# Reading a Binder's Interface on an LTXXQ Motif Family Protein

The target is an LTXXQ motif family protein from Marinoscillum, possibly a single domain of it.

Target sequence: MNALKVTMFAALICLGYQGMAQRGSFDPAERVSQEKQNVLESMEDLTEDQQVVIDQIYENHLEKVQEITASTDGPSPEVREKMMVINKEKNELMKDVLSDEQYAKYEQLIARKGRGPRGK

Starting binder design: SELERLLRAFSRLASRRGRGRIAWLASFLEEQLRRQLEREGSPSRRRELRRAARAFRRFAARAA

Structure prediction before any mutation:
Amino acid sequence: MNALKVTMFAALICLGYQGMAQRGSFDPAERVSQEKQNVLESMEDLTEDQQVVIDQIYENHLEKVQEITASTDGPSPEVREKMMVINKEKNELMKDVLSDEQYAKYEQLIARKGRGPRGK
Amino acid sequence: SELERLLRAFSRLASRRGRGRIAWLASFLEEQLRRQLEREGSPSRRRELRRAARAFRRFAARAA
Repeated sequence: MNALKVTMFAALICLGYQGMAQRGSFDPAERVSQEKQNVLESMEDLTEDQQVVIDQIYENHLEKVQEITASTDGPSPEVREKMMVINKEKNELMKDVLSDEQYAKYEQLIARKGRGPRGK
Repeated sequence: SELERLLRAFSRLASRRGRGRIAWLASFLEEQLRRQLEREGSPSRRRELRRAARAFRRFAARAA
């Protein structure tokens, strides 16, 4: 592969990817990954043991999100209800792993990201 | 290994939590690993997953 062509494609992909990230992801798998990264980066008091278990919680959550979105033809009340159930399950597992103070921070983190722009 | 790190991390976290929460989290982790096992084709990775899943099952049963 020509090194110049690879460099040009990488630059174009990065520019397009930045635009996608700024609009927020409609891809549920990307949203789960973005939330995980935000939690791990923003919560400075996580121990390594907590991080290892949190990785598994998010891996399970991602799999469930992918199963729900793969089994349906798009948004529906049934998809929304299933998503609410697995989100509640994820949060209960996080509550088991985190201290009460950590969990309060976690709740604030995921609520702010889920709201989008503040131009209400 | 990665699975041994998970078992040790869980064990340390479990020592600080109530037994009911320990059993539920251990059952969750066992189920997670068994779902991974269903998709795994590598014989050595399948053996690792099976061993770790059994360890979490024992944790849940003993509430240790």

Every structure and every effect on binding described here was computed with a structure prediction model, not measured in a laboratory.

## Leu6, Leu13 and Arg35

Q: The running best is, for now, the starting design. Its Leu13, in helix 1 of the binder, packs against the target's Asp49, Gln50 and Val53. Its Arg35, in helix 2, forms salt bridges with the target's Glu63 and Glu67. What happens in a mutant with two replacements, Leu13→Lys and Arg35→Phe?

A: The pair is expected to hurt badly, so the running best keeps Leu13 and Arg35. The model finds no trustworthy placement for this mutant, and no new contacts can be read from it. A likely reason is that one replacement puts a charge where a greasy side chain was packed, while the other removes a positive charge facing two acids. The two changes came together, so the blame can't be divided.

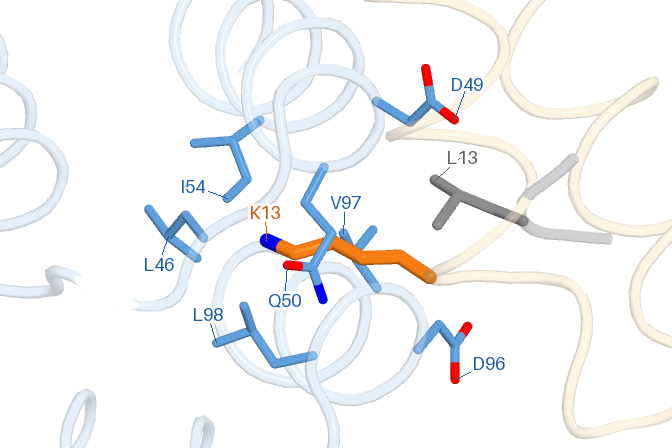
Close-up of Leu13→Lys, laid onto the earlier design's pose, with the old side chain gray, the new one orange and target residues including Asp49, Gln50 and Val97 in blue. In every panel, a dashed line is a polar contact in that particular model; the text goes by what most predictions agree on, which may be fewer bonds.

Q: Leu6, also in helix 1, packs on the target's Val52, Val53 and Gln56. How does the mutant Leu6→Val compare with the running best?

A: It is expected to hurt, and Leu6 stays. Val6 still packs on Val52 and Gln56 but no longer on Val53, a contact that the binder's Phe10 picks up. The binder also shifts on the target: Phe28 loses its packing on Ile57, and Arg35 loses its salt bridge with Glu63. Valine is shorter than leucine, and it probably fills this greasy spot less well.

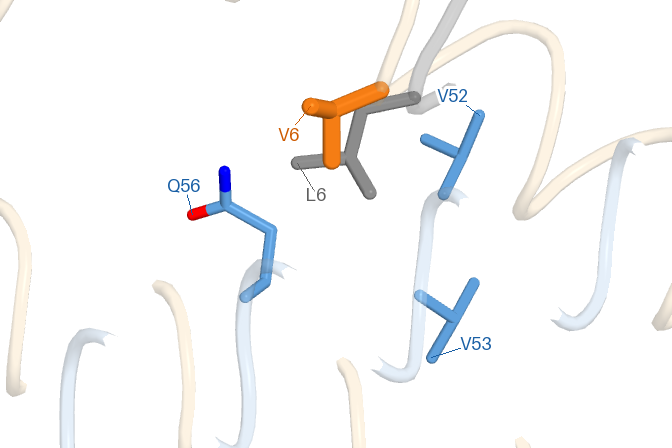
Close-up of Leu6→Val beside the target's Val52, Val53 and Gln56.

Q: Arg35 comes up again, this time alone. It bridges the target's Glu63 and Glu67, and the replacement Arg35→Lys keeps the positive charge. Is the charge enough?

A: Not according to the model, which expects this mutant to hurt. Lys35 holds its salt bridge with Glu63 but loses the one with Glu67. Keeping the charge while losing one acidic partner may account for the drop. Arg35 remains in the running best.

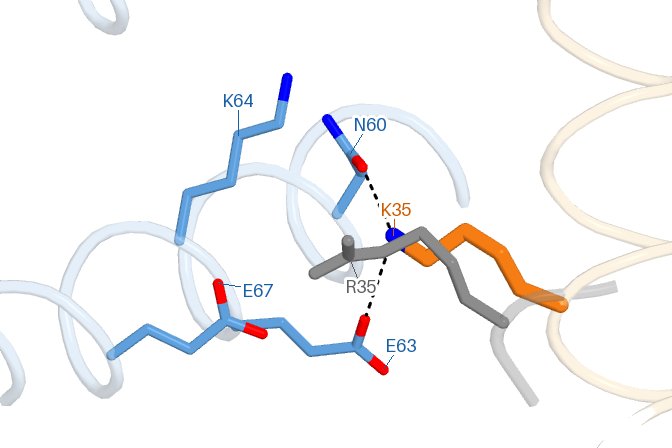
Close-up of Arg35→Lys near the target's Asn60, Glu63, Lys64 and Glu67.

## Arg12, Arg21 and Leu29

Q: Arg12, in helix 1, packs on the target's Asp49 and forms a salt bridge with it. What does Arg12→Tyr do?

A: This mutant is expected to hurt badly, and Arg12 is kept. The predicted placement can't be trusted, so what Tyr12 touches is unknown. Tyrosine has no positive charge to offer Asp49, and that loss is the simplest explanation.

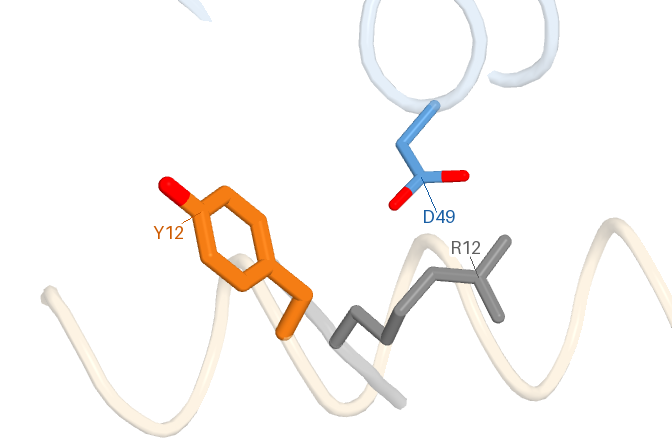
Close-up of Arg12→Tyr beside the target's Asp49.

Q: In helix 2, Arg21 packs on the target's Asp96 and forms a salt bridge with it, though it also lies close to Lys95, which has the same charge. Further along that helix, Leu29 packs on Gln56. What follows from replacing both, Arg21→Asp and Leu29→Asn?

A: A large loss: the double mutant is expected to hurt badly, again without a reliable placement. Asp21 would set a negative charge near the target's negative Asp96, and Asn29 would put a polar group where a greasy one packed. Either could do the damage, and this mutant can't say which. Both original residues stay.

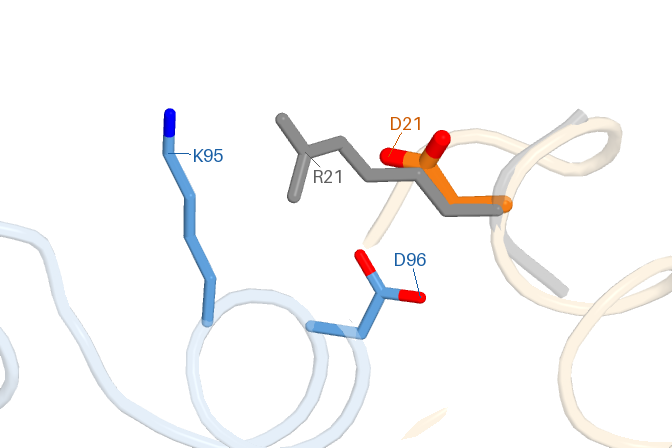
Close-up of Arg21→Asp, laid onto the earlier design's pose, near the target's Lys95 and Asp96.

## Helix 2 beside Asp96 and Val97

Q: Leu25, in helix 2, packs on the target's Val97. What if it is trimmed, Leu25→Val?

A: The replacement is expected to help, and Val25 is carried forward into the running best. Val25 packs on both Leu93 and Val97, and elsewhere Gln32 gains a hydrogen bond to Gln56. It seems that a smaller side chain can serve here as long as it remains greasy.

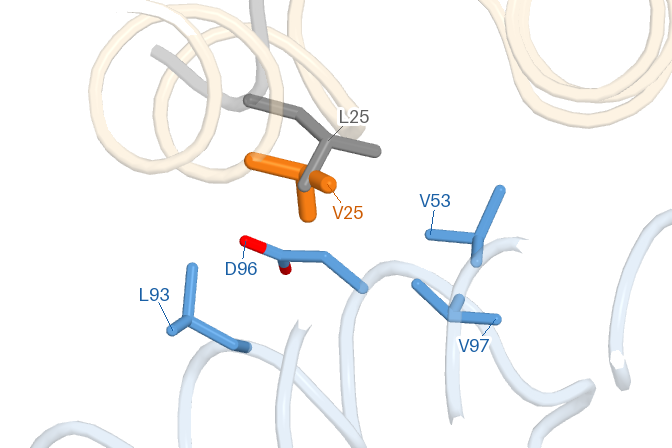
Close-up of Leu25→Val near the target's Val53, Leu93, Asp96 and Val97.

Q: In the running best, which now has Val25, Arg21 makes only marginal contact with the target's Lys95, Asp96 and Asp100. Does Arg21→Tyr matter at such a loosely held position?

A: It does, by the model's account: the mutant is expected to hurt badly, and its placement is too uncertain to read contacts from. Tyrosine takes away a positive charge close to two acids, which may matter even where contact is slight. Arg21 is retained.

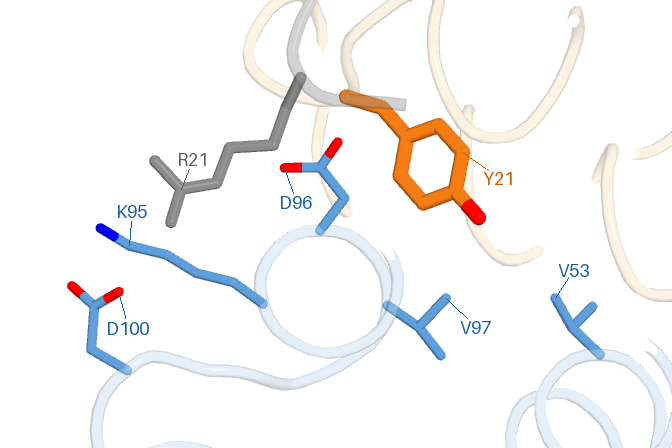
Close-up of Arg21→Tyr near target residues including Lys95, Asp96, Val97 and Asp100.

Q: The same Arg21, with the same marginal contacts, can also become histidine. How does Arg21→His fare?

A: It is expected to make almost no difference, and the running best stays as it was. His21 sits near Asp96 with no firm contact. Unlike tyrosine, histidine can carry a positive charge, which may be why it is tolerated.

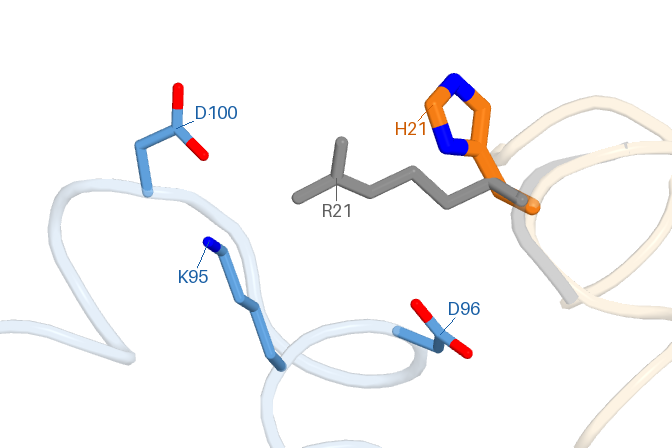
Close-up of Arg21→His near the target's Lys95, Asp96 and Asp100.

## Positions 9, 32 and 21

Q: Ala9, in helix 1, is small and packs on the target's Asp49 and Val52. What does a much larger side chain do in the mutant Ala9→Tyr?

A: It is expected to help, and Tyr9 joins Val25 in the running best. Tyr9 packs on Asp49 and Gln50, and its side chain hydrogen-bonds to the backbone of Val97. The binder shifts as well. Arg5 now packs on Asp49 and forms salt bridges with Glu48 and Asp49, while Arg12 gives up its contacts with Asp49 and Leu6 its packing on Gln56. Tyrosine's extra size and its ability to hydrogen-bond plausibly repay those losses.

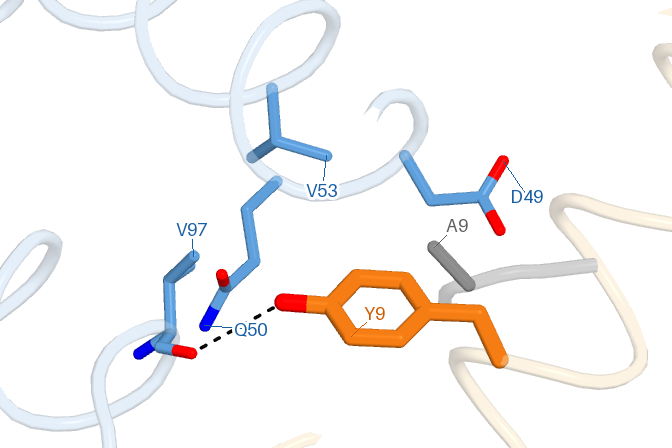
Close-up of Ala9→Tyr, with the old binder laid onto the new pose, near the target's Asp49, Gln50, Val53 and Val97.

Q: The next mutant undoes that change and adds another: Tyr9→Ala with Gln32→Arg. Tyr9 has the contacts just described. Gln32, in helix 2, packs on the target's Gln56 and Asn60 and hydrogen-bonds to Asn60. What does the combination give?

A: It is expected to help, so Ala9 returns and Arg32 is carried forward. Ala9 again packs on Asp49 and Val52, and as the binder shifts, Arg12 recovers its salt bridge with Asp49 while Arg5 loses its own. Arg32 hydrogen-bonds to Gln56 and Asn60 and adds salt bridges with Glu59 and Glu63. The new running best differs from the earlier one with Val25 and Ala9 only at position 32, and it ranks above that design too, so Arg32 earns credit of its own. Its positive charge suits the two acids.

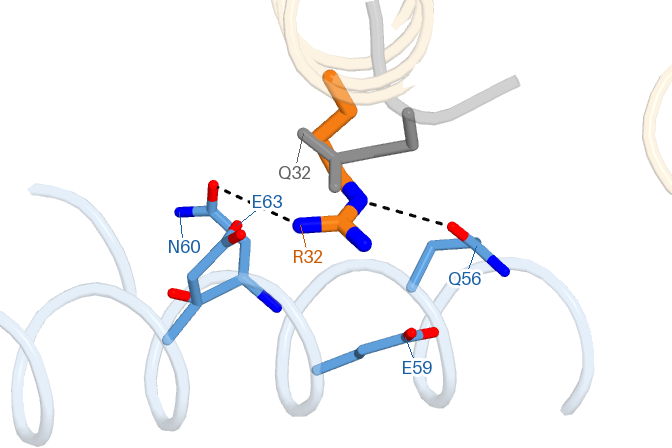
Close-up of Gln32→Arg near the target's Gln56, Asn60, Glu59 and Glu63.

Q: Arg21 still makes only marginal contact with the target's Lys95, Asp96 and Asp100. What does Arg21→Phe do?

A: It is expected to hurt badly, although Phe21 packs on Asp96 and Val97. Leu13 gains packing on Asp49 and Gln50 but leaves Val97, and Arg17 gains a hydrogen bond to the backbone of Val97. Meanwhile, Arg32 loses its salt bridge with Glu59 and its hydrogen bond to Asn60. More contact at position 21 does not bring a better prediction, and the missing positive charge near the acids is again a reasonable suspect. Arg21 stays.

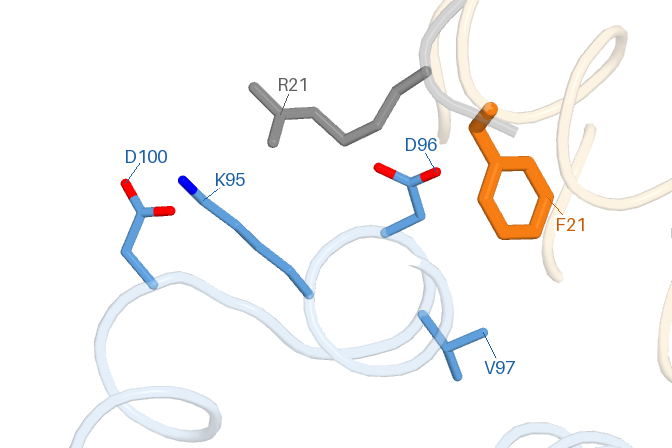
Close-up of Arg21→Phe near the target's Lys95, Asp96, Val97 and Asp100.

Q: Arg32 bridges Glu59 and Glu63 and also engages Gln56 and Asn60, while Ala53, in helix 3, has no steady contact with the target. What if both become glutamine, Arg32→Gln and Ala53→Gln?

A: This mutant is expected to hurt badly. Gln32 keeps a hydrogen bond to Gln56 and packing on Asn60 but has no salt bridges, and Gln53 touches the target no more steadily than Ala53 did. Losing the charge at position 32 fits the earlier gain from Arg32, though any share due to Gln53 remains unknown. The running best keeps Arg32 and Ala53.

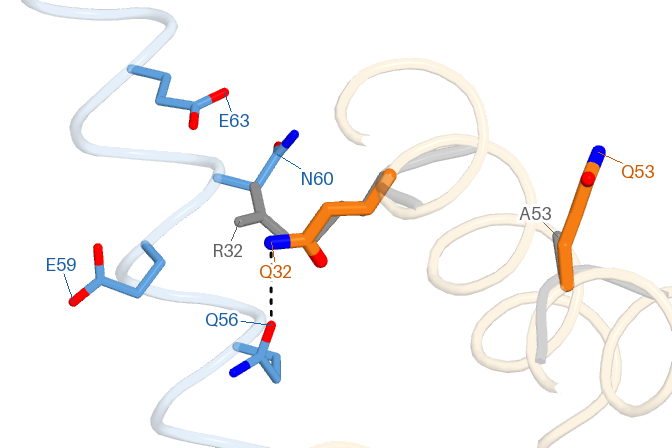
Close-up of Arg32→Gln and Ala53→Gln, with the target's Gln56, Glu59, Asn60 and Glu63 drawn.

## Phe28, Ile22 and Trp24

Q: Ala9 packs on the target's Asp49 and Val52. Phe28, in helix 2, packs on Gln56, Ile57, Asn60 and Leu93. What is the effect of Ala9→Asn together with Phe28→Trp?

A: The pair is expected to hurt badly, and neither replacement is kept. With no dependable placement, the new contacts are unknown. Tryptophan is bulkier than phenylalanine and may not fit the same space, but this mutant alone can't separate it from Asn9.

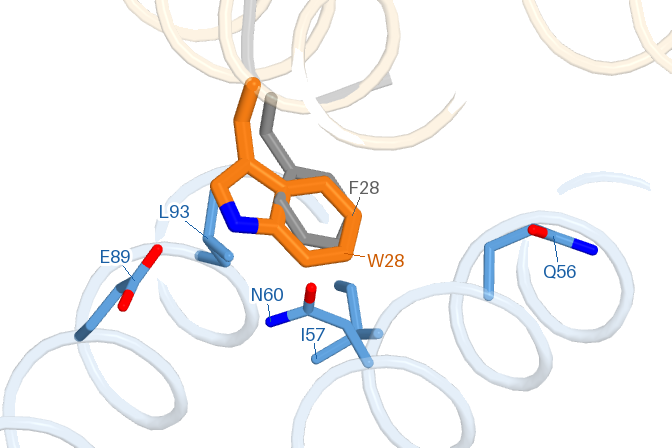
Close-up of Phe28→Trp, laid onto the earlier design's pose, near target residues including Gln56, Ile57, Asn60 and Leu93.

Q: Two helix 2 residues now have only marginal contacts: Ile22 with the target's Asp96, and Trp24 with Leu93 and Asp96. What do Ile22→Val and Trp24→Arg do together?

A: They are expected to help, and both Val22 and Arg24 are carried forward. Val22 is as loosely placed as Ile22 was. Arg24 packs on Glu92 and forms salt bridges with Glu92 and Asp96, and Val25 gains packing on Asp96. The new contacts point to Arg24's positive charge meeting two acids, but the replacements were never tested apart.

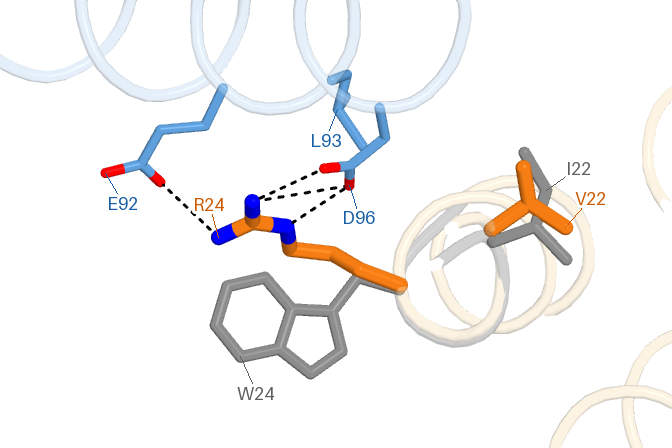
Close-up of Trp24→Arg and Ile22→Val near the target's Glu92, Leu93 and Asp96.

## Positions 9, 17, 29 and 10

Q: Arg17, in helix 1, hydrogen-bonds to the backbone of the target's Asp96 and Leu98, and Ala9 still packs on Asp49 and Val52. How does a mutant with Ala9→Phe and Arg17→Gln compare?

A: It is expected to hurt badly, and Ala9 and Arg17 stay. Phe9 packs on Asp49, Gln50 and Val97, but Gln17 hydrogen-bonds only to the backbone of Leu98. The binder shifts too: Arg12 loses its contacts with Asp49 and Leu6 its packing on Gln56, while Arg5 gains a salt bridge with Asp49, Leu6 packs on Asp49 and Arg21 packs on Asp96. Phenylalanine can't form the side-chain hydrogen bond that Tyr9 made, and Gln17 has lost a partner. Either may contribute.

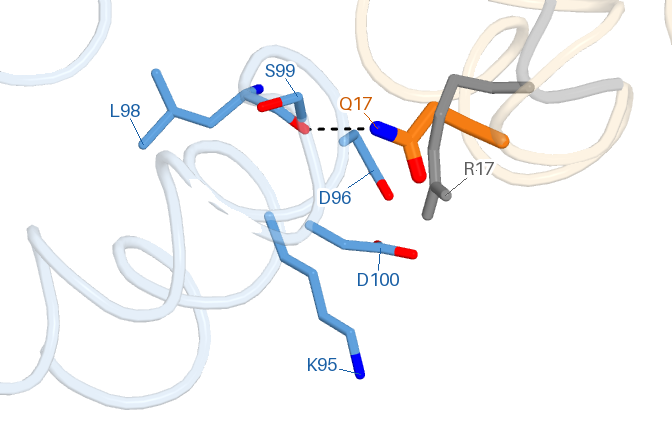
Close-up of Arg17→Gln, with the old binder laid onto the new pose, near target residues including Asp96, Leu98 and Ser99.

Q: Leu29 packs on the target's Gln56. What if it takes on a negative charge, Leu29→Glu?

A: The mutant is expected to hurt badly. Glu29 has only marginal contact with Gln56 and Asn60. Arg24 no longer packs on Glu92, Val25 leaves Asp96 for Ile57, and Phe28 loses its packing on Gln56 even as its backbone gains a hydrogen bond to Asn60. A charged side chain is probably a poor stand-in for a greasy one here. Leu29 remains.

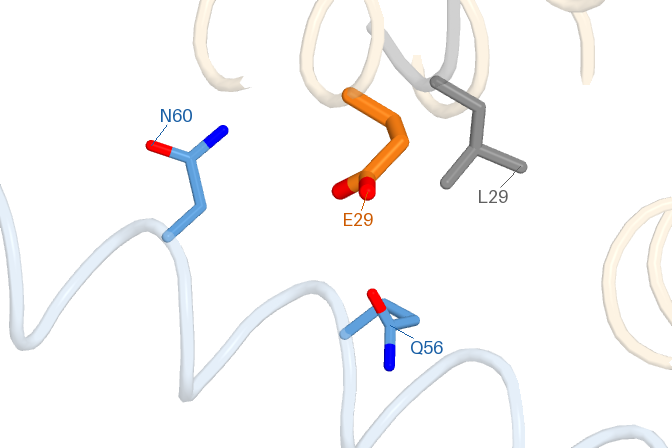
Close-up of Leu29→Glu near the target's Gln56 and Asn60.

Q: Phe10, in helix 1, only grazes the target's Val53. Does the larger aromatic ring in Phe10→Trp change much?

A: It is expected to hurt, so Phe10 is kept. Trp10 grazes Val53 just as Phe10 did. Arg35 gains a hydrogen bond to Asn60, while Leu13 loses its packing on Val97. These contacts don't clearly explain the result, though tryptophan's extra bulk may disturb its surroundings.

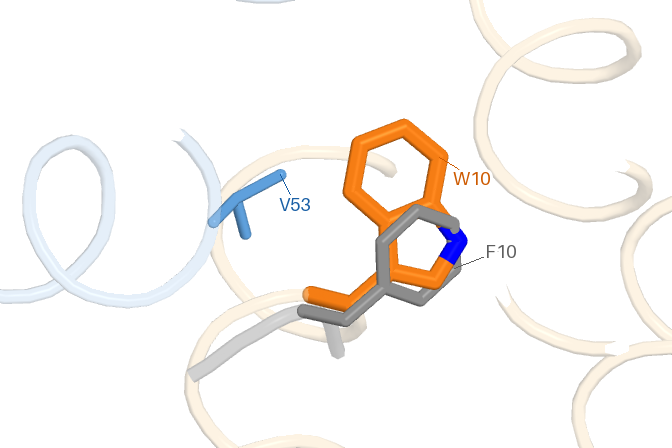
Close-up of Phe10→Trp near the target's Val53.

Q: Ala9, packed on the target's Asp49 and Val52, can also be replaced on its own. What does Ala9→Asn do?

A: It is expected to leave the prediction about where it was, and the running best keeps Ala9. Asn9 packs on the same two residues. Arg12 loses its salt bridge with Asp49, but Arg16 gains one, and Leu13 packs on Asp49 and hydrogen-bonds to it through its backbone. One salt bridge replacing another may explain the balance. The result also makes Phe28→Trp the likelier culprit in the earlier pair, though that pair was tested before Val22 and Arg24 were in place.

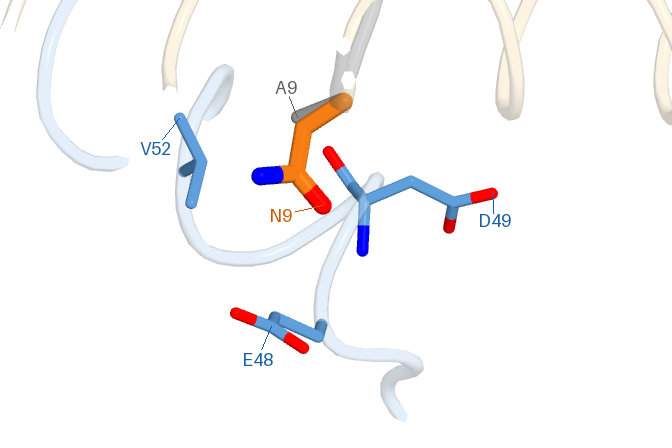
Close-up of Ala9→Asn near the target's Glu48, Asp49 and Val52.

## The whole interface

The overall best design carries Ile22→Val, Trp24→Arg, Leu25→Val and Gln32→Arg, and it is expected to be far better than the start.

Final design: SELERLLRAFSRLASRRGRGRVARVASFLEERLRRQLEREGSPSRRRELRRAARAFRRFAARAA

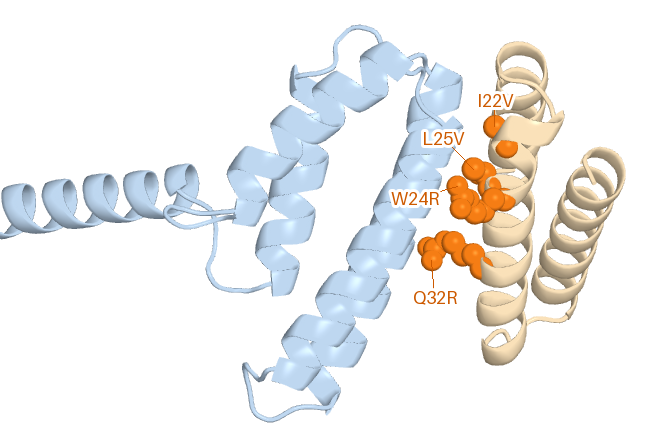
The whole final complex, with the target pale blue, the binder pale orange and the side chains that differ from the start shown as orange spheres.

What does this target want from a binder? The predictions favor a greasy core flanked by positive charges. In the core, Leu6 and Leu29 pack on Gln56, Leu13 on Val53 and Val97, Val25 on Asp96 and Val97, and Phe28 on Gln56, Ile57, Asn60 and Leu93. Leucine is favored over valine at position 6, while valine is favored over leucine at position 25. A charge at position 29 is predicted to be costly. Tryptophan is disfavored at position 10 and probably at position 28.

Around that core, arginine suits the target's acids: Arg12 at Asp49, Arg24 at Glu92 and Asp96, Arg32 at Glu59 and Glu63, and Arg35 at Glu67. The evidence is firmest for Arg32, and at position 35 even lysine falls short of arginine. The case for Arg24 is less certain because it arrived with Val22. Arg17 hydrogen-bonds to the backbone of Asp96 and Leu98, but its value was tested only alongside Phe9.

Position 21 is best kept as arginine or histidine, since aromatic residues without a positive charge are predicted to be harmful there. Position 9 is more forgiving: alanine and asparagine come out about equal, and tyrosine helped in the one setting where it was tried, before Arg32 was present. Above all, the predictions warn against giving up positive charges that face the target's acids, and against putting charged groups into the greasy core.